# Nanobody swaps against a MoaD/ThiS family protein

The target is a MoaD/ThiS family protein from unclassified Elusimicrobiota.

Target sequence: MRRRIELYGRLRDAGQGAVLSVILPENATARQVLDAVGSALGPNASLLHGCVLADGENVLSAREQVPSKGRLAVLPPVCGG

Starting nanobody, numbered sequentially rather than by an antibody scheme: QLQLVESGGGLVQPGGSLRLSCEASGSTDDIISEAWYRQAPGKQRELVAWINSSGETEYADSVKGRFTISRDNAKNTVYLQMNSLRPEDTAIYYCAALGWLGLGVTLHWGKGTPVTVSS

A model of the two together, with the target as the first chain:
């Protein structure tokens, strides 16, 4: 299943552009999304430090399944924390 | 939480070999990728080798063909085999792991293990 992952902040400077397309299993968790994003970034995965995965309005925990459709975004360091 | 402990550093002559180890403990199931970095005095910390959960690897151009990163999942340990060492490889070597902590992704660092390549 192909998903478009929006990248924000300095992640856009990693040479992948503002959107990354990754292949995910049908009932992917947030962890699996970031595993795929990290693999696509390779060594630049260190730029994920402090980032969260969000599905439009919610920050997702690692074991939470992502929605089957809609926006997925990697957001820079957690605000309000 | 995730803890990383490096070992295996030391003094070695040019042309020699060392194997560095990085043992992870704690939340090791949440690791996305692991890497070795190094920092020489007065220089910025630089990537040496990287490995992800699938076993894919990447290396800095300066170490390709001489260094090998590997992982033993049963021991939660990542290794850096360093062959054909040069004085330019002298640095403090740091293990790093990218993993989940709470709702976010965090890069975790070990304390470092010094490597000196000198006659």
């Amino acid at each position: 299943m192909r998903r478009r992952i929006e990248l924000y902040g300095r992640l856009r400077d990693a040479g992948q552009g503002a959107v990354l397309s990754v292949i995910l299993p049908e009932n992917a968790t947030a962890r699996q999304v970031l595993d795929a994003v990290g693999s696509a970034l390779g060594p630049n995965a260190s730029l994920l430090h402090g980032c969260v995965l969000a599905d439009g309005e919610n920050v997702l925990s690692a074991r939470e399944q992502v929605p089957s459709k809609g926006r997925l975004a990697v957001l820079p360091p957690v605000c309000g924390g | 939480q995730l803890q990383l402990v490096e070992s295996g550093g030391g003094l070695v002559q040019p042309g020699g070999s060392l194997r560095l180890s990085c043992e992870a403990s704690g939340s090791t199931d949440d690791i996305i990728s692991e890497a070795w970095y190094r920092q020489a005095p007065g220089k910025q910390r630089e990537l040496v080798a990287w490995i992800n959960s699938s076993g894919e690897t990447e290396y800095a151009d300066s170490v390709k063909g001489r260094f090998t990163i590997s992982r033993d999942n049963a021991k939660n340990t990542v290794y850096l085999q360093m062959n054909s060492l040069r004085p330019e490889d002298t640095a403090i070597y740091y293990c790093a792991a990218l993993g989940w902590l709470g709702l976010g992704v965090t890069l975790h660092w070990g304390k470092g293990t010094p490597v000196t390549v000198s006659s």

All structures and binding changes here come from a computational model that evaluates predicted interfaces, and none is measured.

## D30G/W50Y/G104D

The first candidate combines D30G/W50Y/G104D, and predicted binding is much weaker than for the start. In the starting nanobody, D30 in CDR1 forms salt bridges with target R31 and R63, W50 in CDR2 lies against target G42 and P43, and G104 in CDR3 grazes target C51 and V52. The variant has no reliable bound structure, and the swaps' effects cannot be separated. The start remains the best design so far.

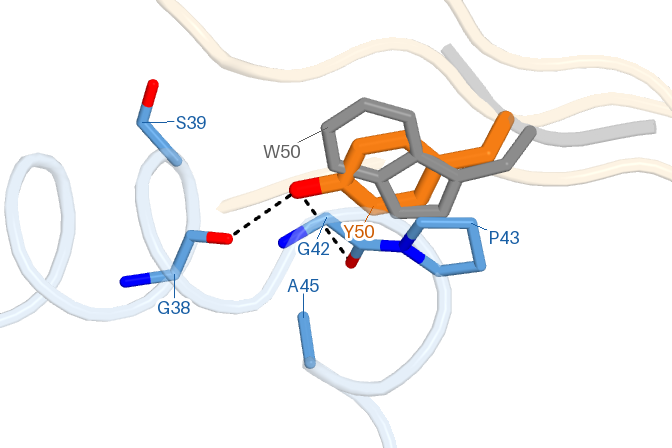
W50Y near target G42 and P43, with the old side chain gray, the new one orange and target residues blue. Dashes in these pictures mark polar contacts in a single prediction; the text follows the consensus of the predictions, so the two can differ.

## L98M

L98M in CDR3 also makes predicted binding much weaker. The leucine rests against target A45 and L48, both helical residues, whereas the methionine variant cannot be placed with confidence. Both side chains are hydrophobic, so shape probably matters here.

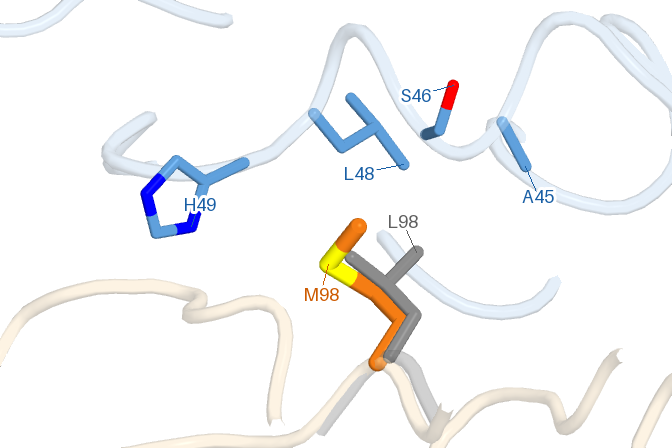
L98M beside target A45, S46, L48 and H49.

## D30E/L98I/L103Q

With D30E/L98I/L103Q, predicted binding is far weaker. These swaps lengthen the acid that pairs with target R31 and R63, move the branch point facing target A45 and L48, and put an amide where leucine meets target V59 and S61. No dependable complex emerges, and no single swap can be blamed.

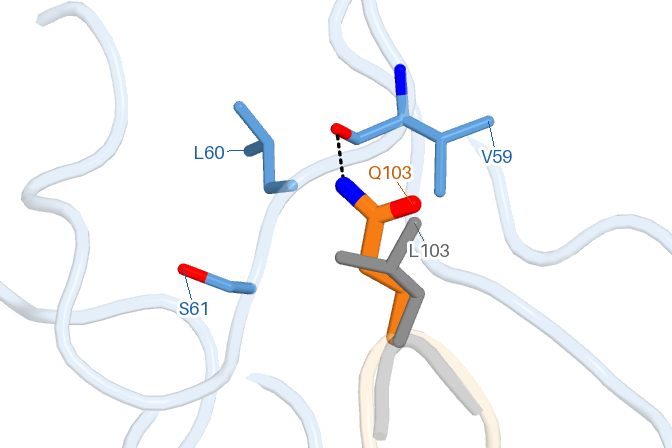
L103Q beside target V59, L60 and S61.

## V105I

Predicted binding is stronger with V105I in CDR3. The valine touches target L48 and makes backbone hydrogen bonds with the target strand at G50 and C51. Isoleucine preserves these and also reaches target L34, so its extra carbon plausibly fills some hydrophobic space. Elsewhere, nanobody E56 gains a hydrogen bond to target S39. This candidate becomes the best design so far.

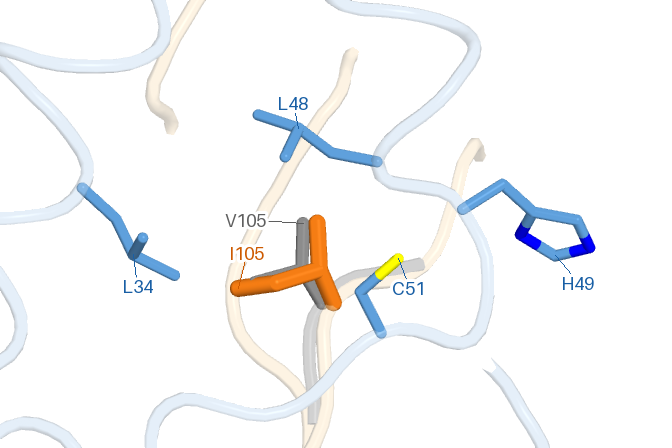
V105I among target L34, L48, H49 and C51.

## I31M

Adding I31M in CDR1 weakens predicted binding. The isoleucine has no steady partner on the target, and methionine only brushes target R31. The bond from nanobody E56 to target S39 disappears, but the local contacts offer little explanation.

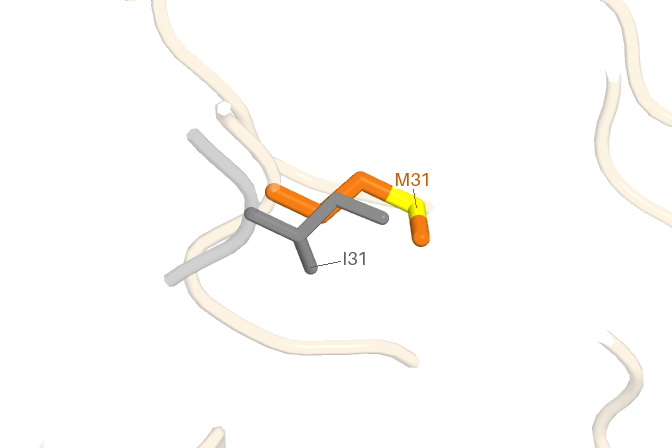
I31M, with no target residue close enough to draw.

## L98R

L98R gives much weaker predicted binding than the best design so far. The model finds no convincing arrangement for it. A long, charged arginine is probably a poor substitute for leucine against the nonpolar side chains of target A45 and L48.

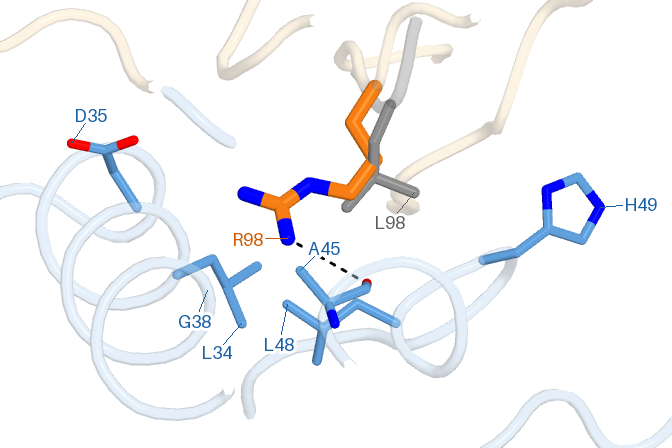
L98R with target L34, D35, A45 and L48 nearby.

## L107I

The CDR3 swap L107I leaves predicted binding weaker. Like leucine, isoleucine lies against target H49 and hydrogen-bonds to it through the backbone, and it adds a contact with target S46. However, nanobody D30 loses its salt bridge to target R63, and nanobody E56 its bond to target S39. The changed branching may shift how the whole binder sits.

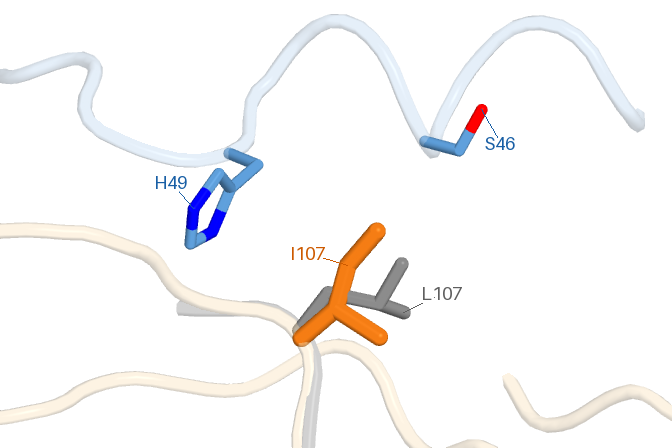
L107I next to target S46 and H49.

## E56Y

With E56Y in CDR2, predicted binding is weaker. Glutamate accepts a hydrogen bond from target S39, while tyrosine finds no lasting contact. Losing that bond may contribute, though this candidate cannot separate the loss from the cost of introducing a large ring.

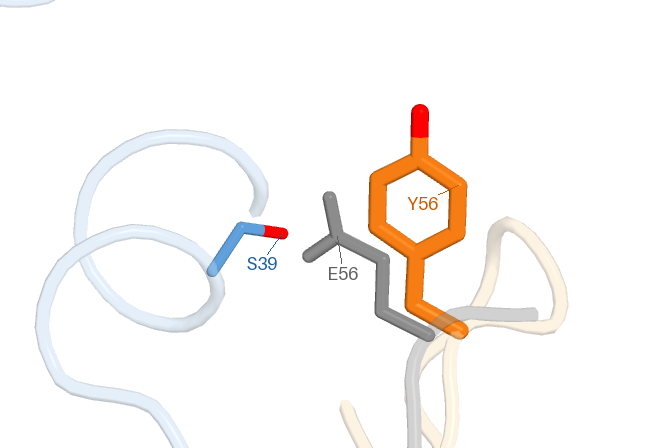
E56Y near target S39.

## N52R

N52R, also in CDR2, makes predicted binding far weaker. The compact asparagine hydrogen-bonds to target S39, and the arginine variant yields no trustworthy complex. Arginine can donate hydrogen bonds too, but it may be too long for this spot.

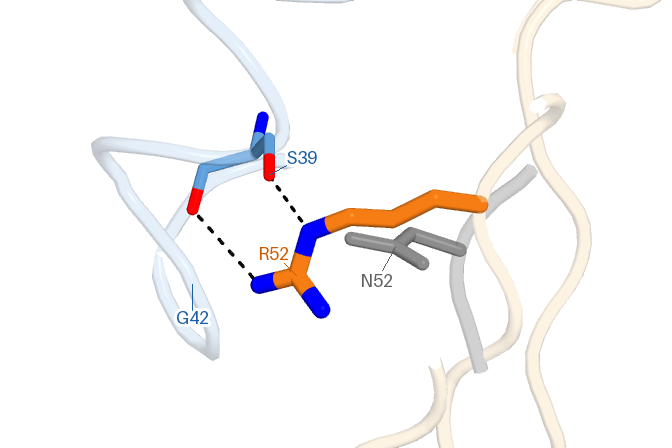
N52R near target S39 and G42.

## E56H

Predicted binding is essentially unchanged by E56H. Histidine, like tyrosine, gives up the bond to target S39 without finding another steady partner. That bond therefore looks dispensable, and the contacts do not explain why tyrosine fares worse. The best design so far keeps E56.

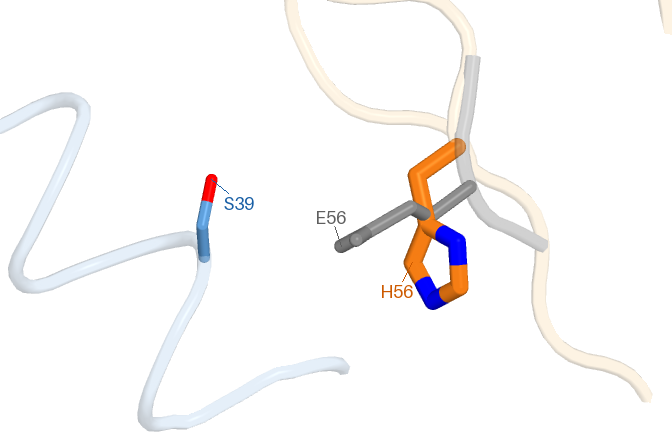
E56H near target S39.

## S33F

S33F in CDR1 produces much weaker predicted binding. The serine just reaches target A45, and with phenylalanine the binding geometry is uncertain. A light contact need not mean spare room, and the ring probably crowds the interface.

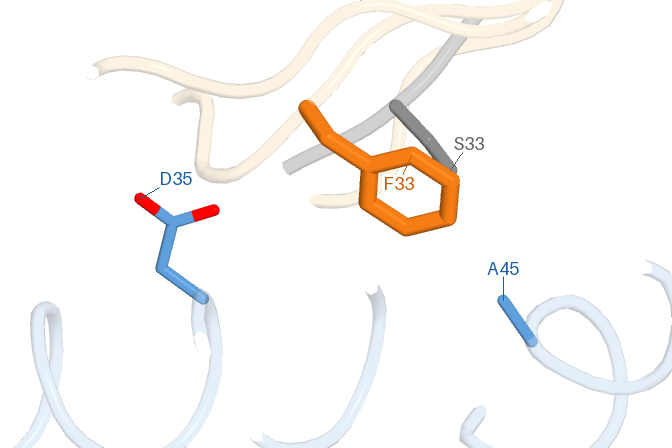
S33F beside target D35 and A45.

## L98N

For L98N, predicted binding is again far weaker. Asparagine is close to leucine in size but polar, and the model cannot settle on a complex. Together with methionine and arginine, it suggests that target A45 and L48 favor both leucine's shape and its hydrophobicity.

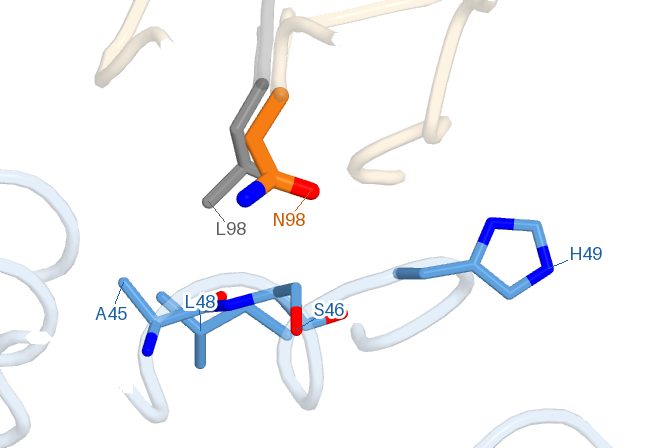
L98N beside target A45, S46, L48 and H49.

## L107W

L107W weakens predicted binding sharply. Leucine fits against target H49 while its backbone bonds to the same residue, but tryptophan leaves no reliable structure to inspect. The indole may be too bulky to preserve that close approach.

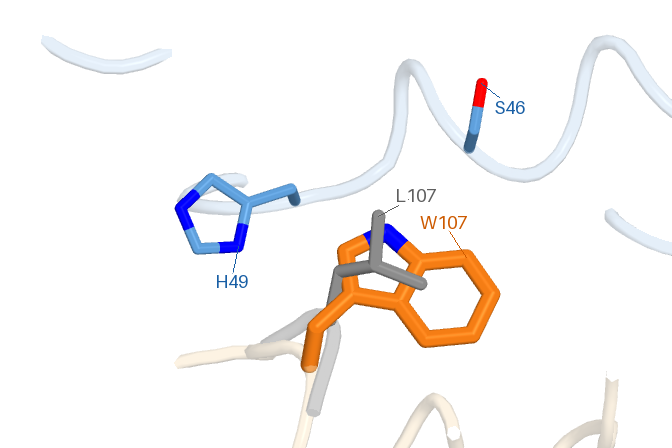
L107W next to target S46 and H49.

## W100Y

W100Y in CDR3 makes predicted binding stronger. Tyrosine keeps the tryptophan's contacts with target A30, R31, L34, S61 and A62, and adds a hydrogen bond to the backbone of target L60. Nanobody I105 also gains packing against target C51. A smaller ring with a hydroxyl seems to suit this partly polar site. Y100 joins I105 in the best design so far.

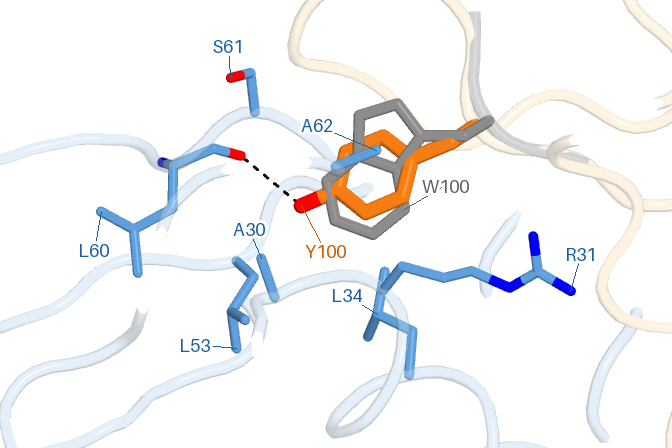
W100Y among target A30, R31, L34, L60, S61 and A62.

## I32L/S53T/G104R

Together, I32L/S53T/G104R give stronger predicted binding. In CDR1, I32 touches only target L34, whereas L32 spreads along the target helix over R31, L34 and D35. In CDR2, T53 skims target R31 and D35 just as serine does. In CDR3, R104 replaces glycine's glancing contacts with packing against target V52 and a hydrogen bond to the backbone of target G50.

Meanwhile, nanobody D30 loses its salt bridge to target R31, and nanobody Y100 its packing against target A30 and R31. The new contacts plausibly outweigh these losses, but no swap can be credited alone. All three are carried forward.

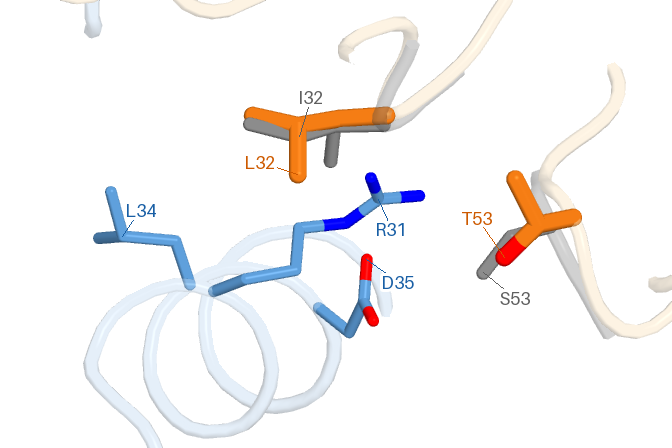
I32L and S53T beside target R31, L34 and D35.

## E58L

Predicted binding becomes much weaker with E58L in CDR2. Glutamate rests against target P43, while leucine contacts the neighboring target G42 instead, and nanobody I105 picks up packing with target C51. The position may favor a polar or charged side chain, but such modest contact changes do not explain so large a drop.

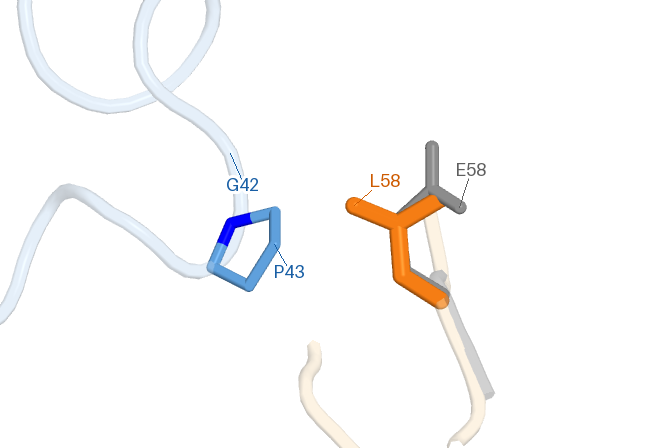
E58L near target G42 and P43.

## L103V

L103V in CDR3 leaves predicted binding about the same. Valine maintains the leucine's contacts with target V59 and S61 and also touches target L60. This target loop appears to accept either aliphatic side chain, and the best design so far retains L103.

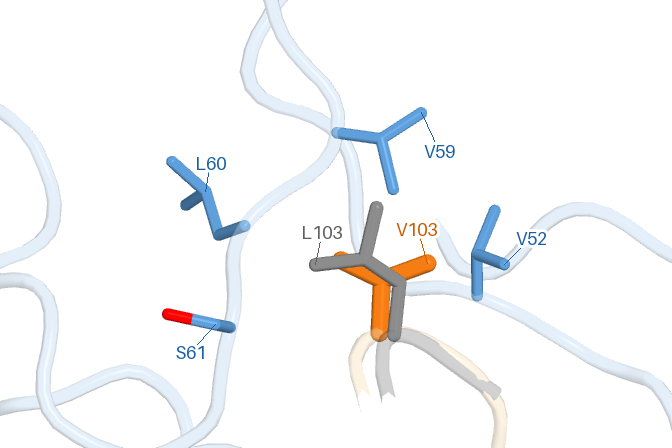
L103V beside target V52, V59, L60 and S61.

## I105V

The reversal I105V makes little difference to predicted binding. Valine loses target L34 but keeps target L48 and the backbone pairing. Nanobody Y100 regains target A30 and R31, and nanobody N52 replaces E56 as the partner of target S39. These adjustments may compensate, which suggests that isoleucine's earlier advantage depends on its surroundings. The nanobody keeps I105.

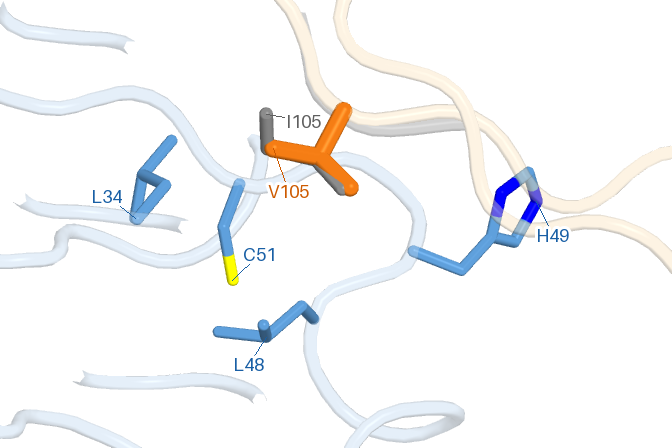
I105V among target L34, L48, H49 and C51.

## I105H

With I105H, predicted binding is far weaker. Isoleucine sits against target L34 and L48 while its backbone pairs with target G50 and C51, and the histidine variant cannot be positioned reliably. A polar ring probably fits poorly against those leucines and may disturb the pairing as well.

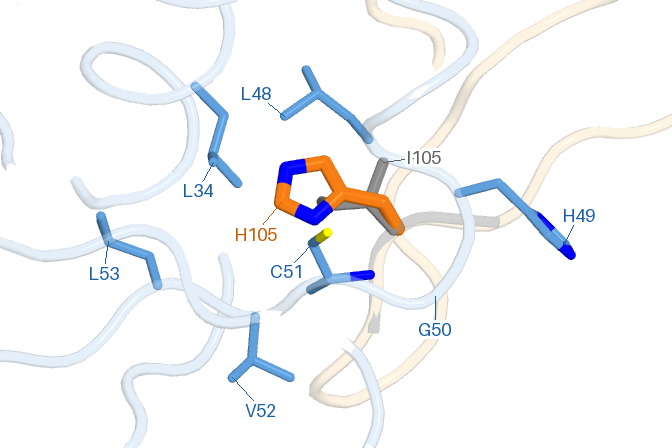
I105H among target L34, L48, G50 and C51.

## The design with I32L/S53T/W100Y/G104R/V105I

The best design overall carries I32L/S53T/W100Y/G104R/V105I. Its predicted binding is much stronger than that of the start, and its interface is modelled with confidence.

Final sequence: QLQLVESGGGLVQPGGSLRLSCEASGSTDDILSEAWYRQAPGKQRELVAWINTSGETEYADSVKGRFTISRDNAKNTVYLQMNSLRPEDTAIYYCAALGYLGLRITLHWGKGTPVTVSS

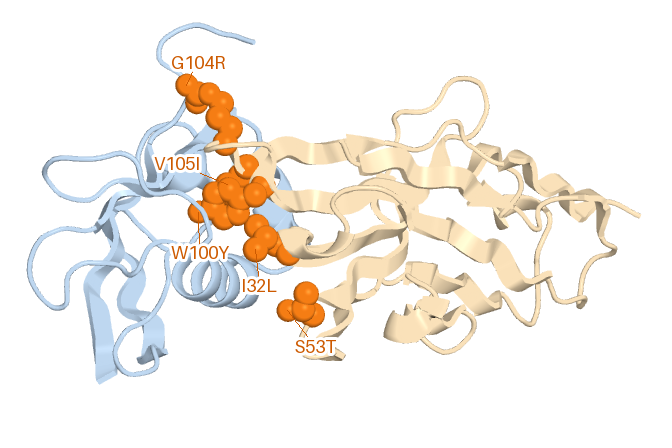
The whole final complex, with the target pale blue, the nanobody pale orange and the side chains that differ from the start as orange spheres.

## What this target wants from a binder

The predictions favor a CDR3 that pairs its backbone with target G50 and C51 and sets closely fitting hydrophobic side chains against target L34, A45, L48 and H49. On the nanobody, that means leucine at 98 and 107 and isoleucine at 105, where valine does about as well in the final design. Tyrosine is preferred to tryptophan at 100, and either leucine or valine serves at 103.

Nanobody L32, T53 and R104 are favored as a set, with L32 covering the target helix and R104 engaging the target strand. In CDR2, the predictions support keeping asparagine at 52 and glutamate at 58, which shares target P43 with nanobody L47 and W50. Nanobody position 56 accepts glutamate or histidine better than tyrosine.

On the binder, the predictions argue against bulky replacements at 33, 52 and 107, polar or charged ones at 98 and 105, methionine at 31 and leucine at 58. Even the conservative swaps L98M and L107I weaken predicted binding, so shape appears to matter along with hydrophobicity.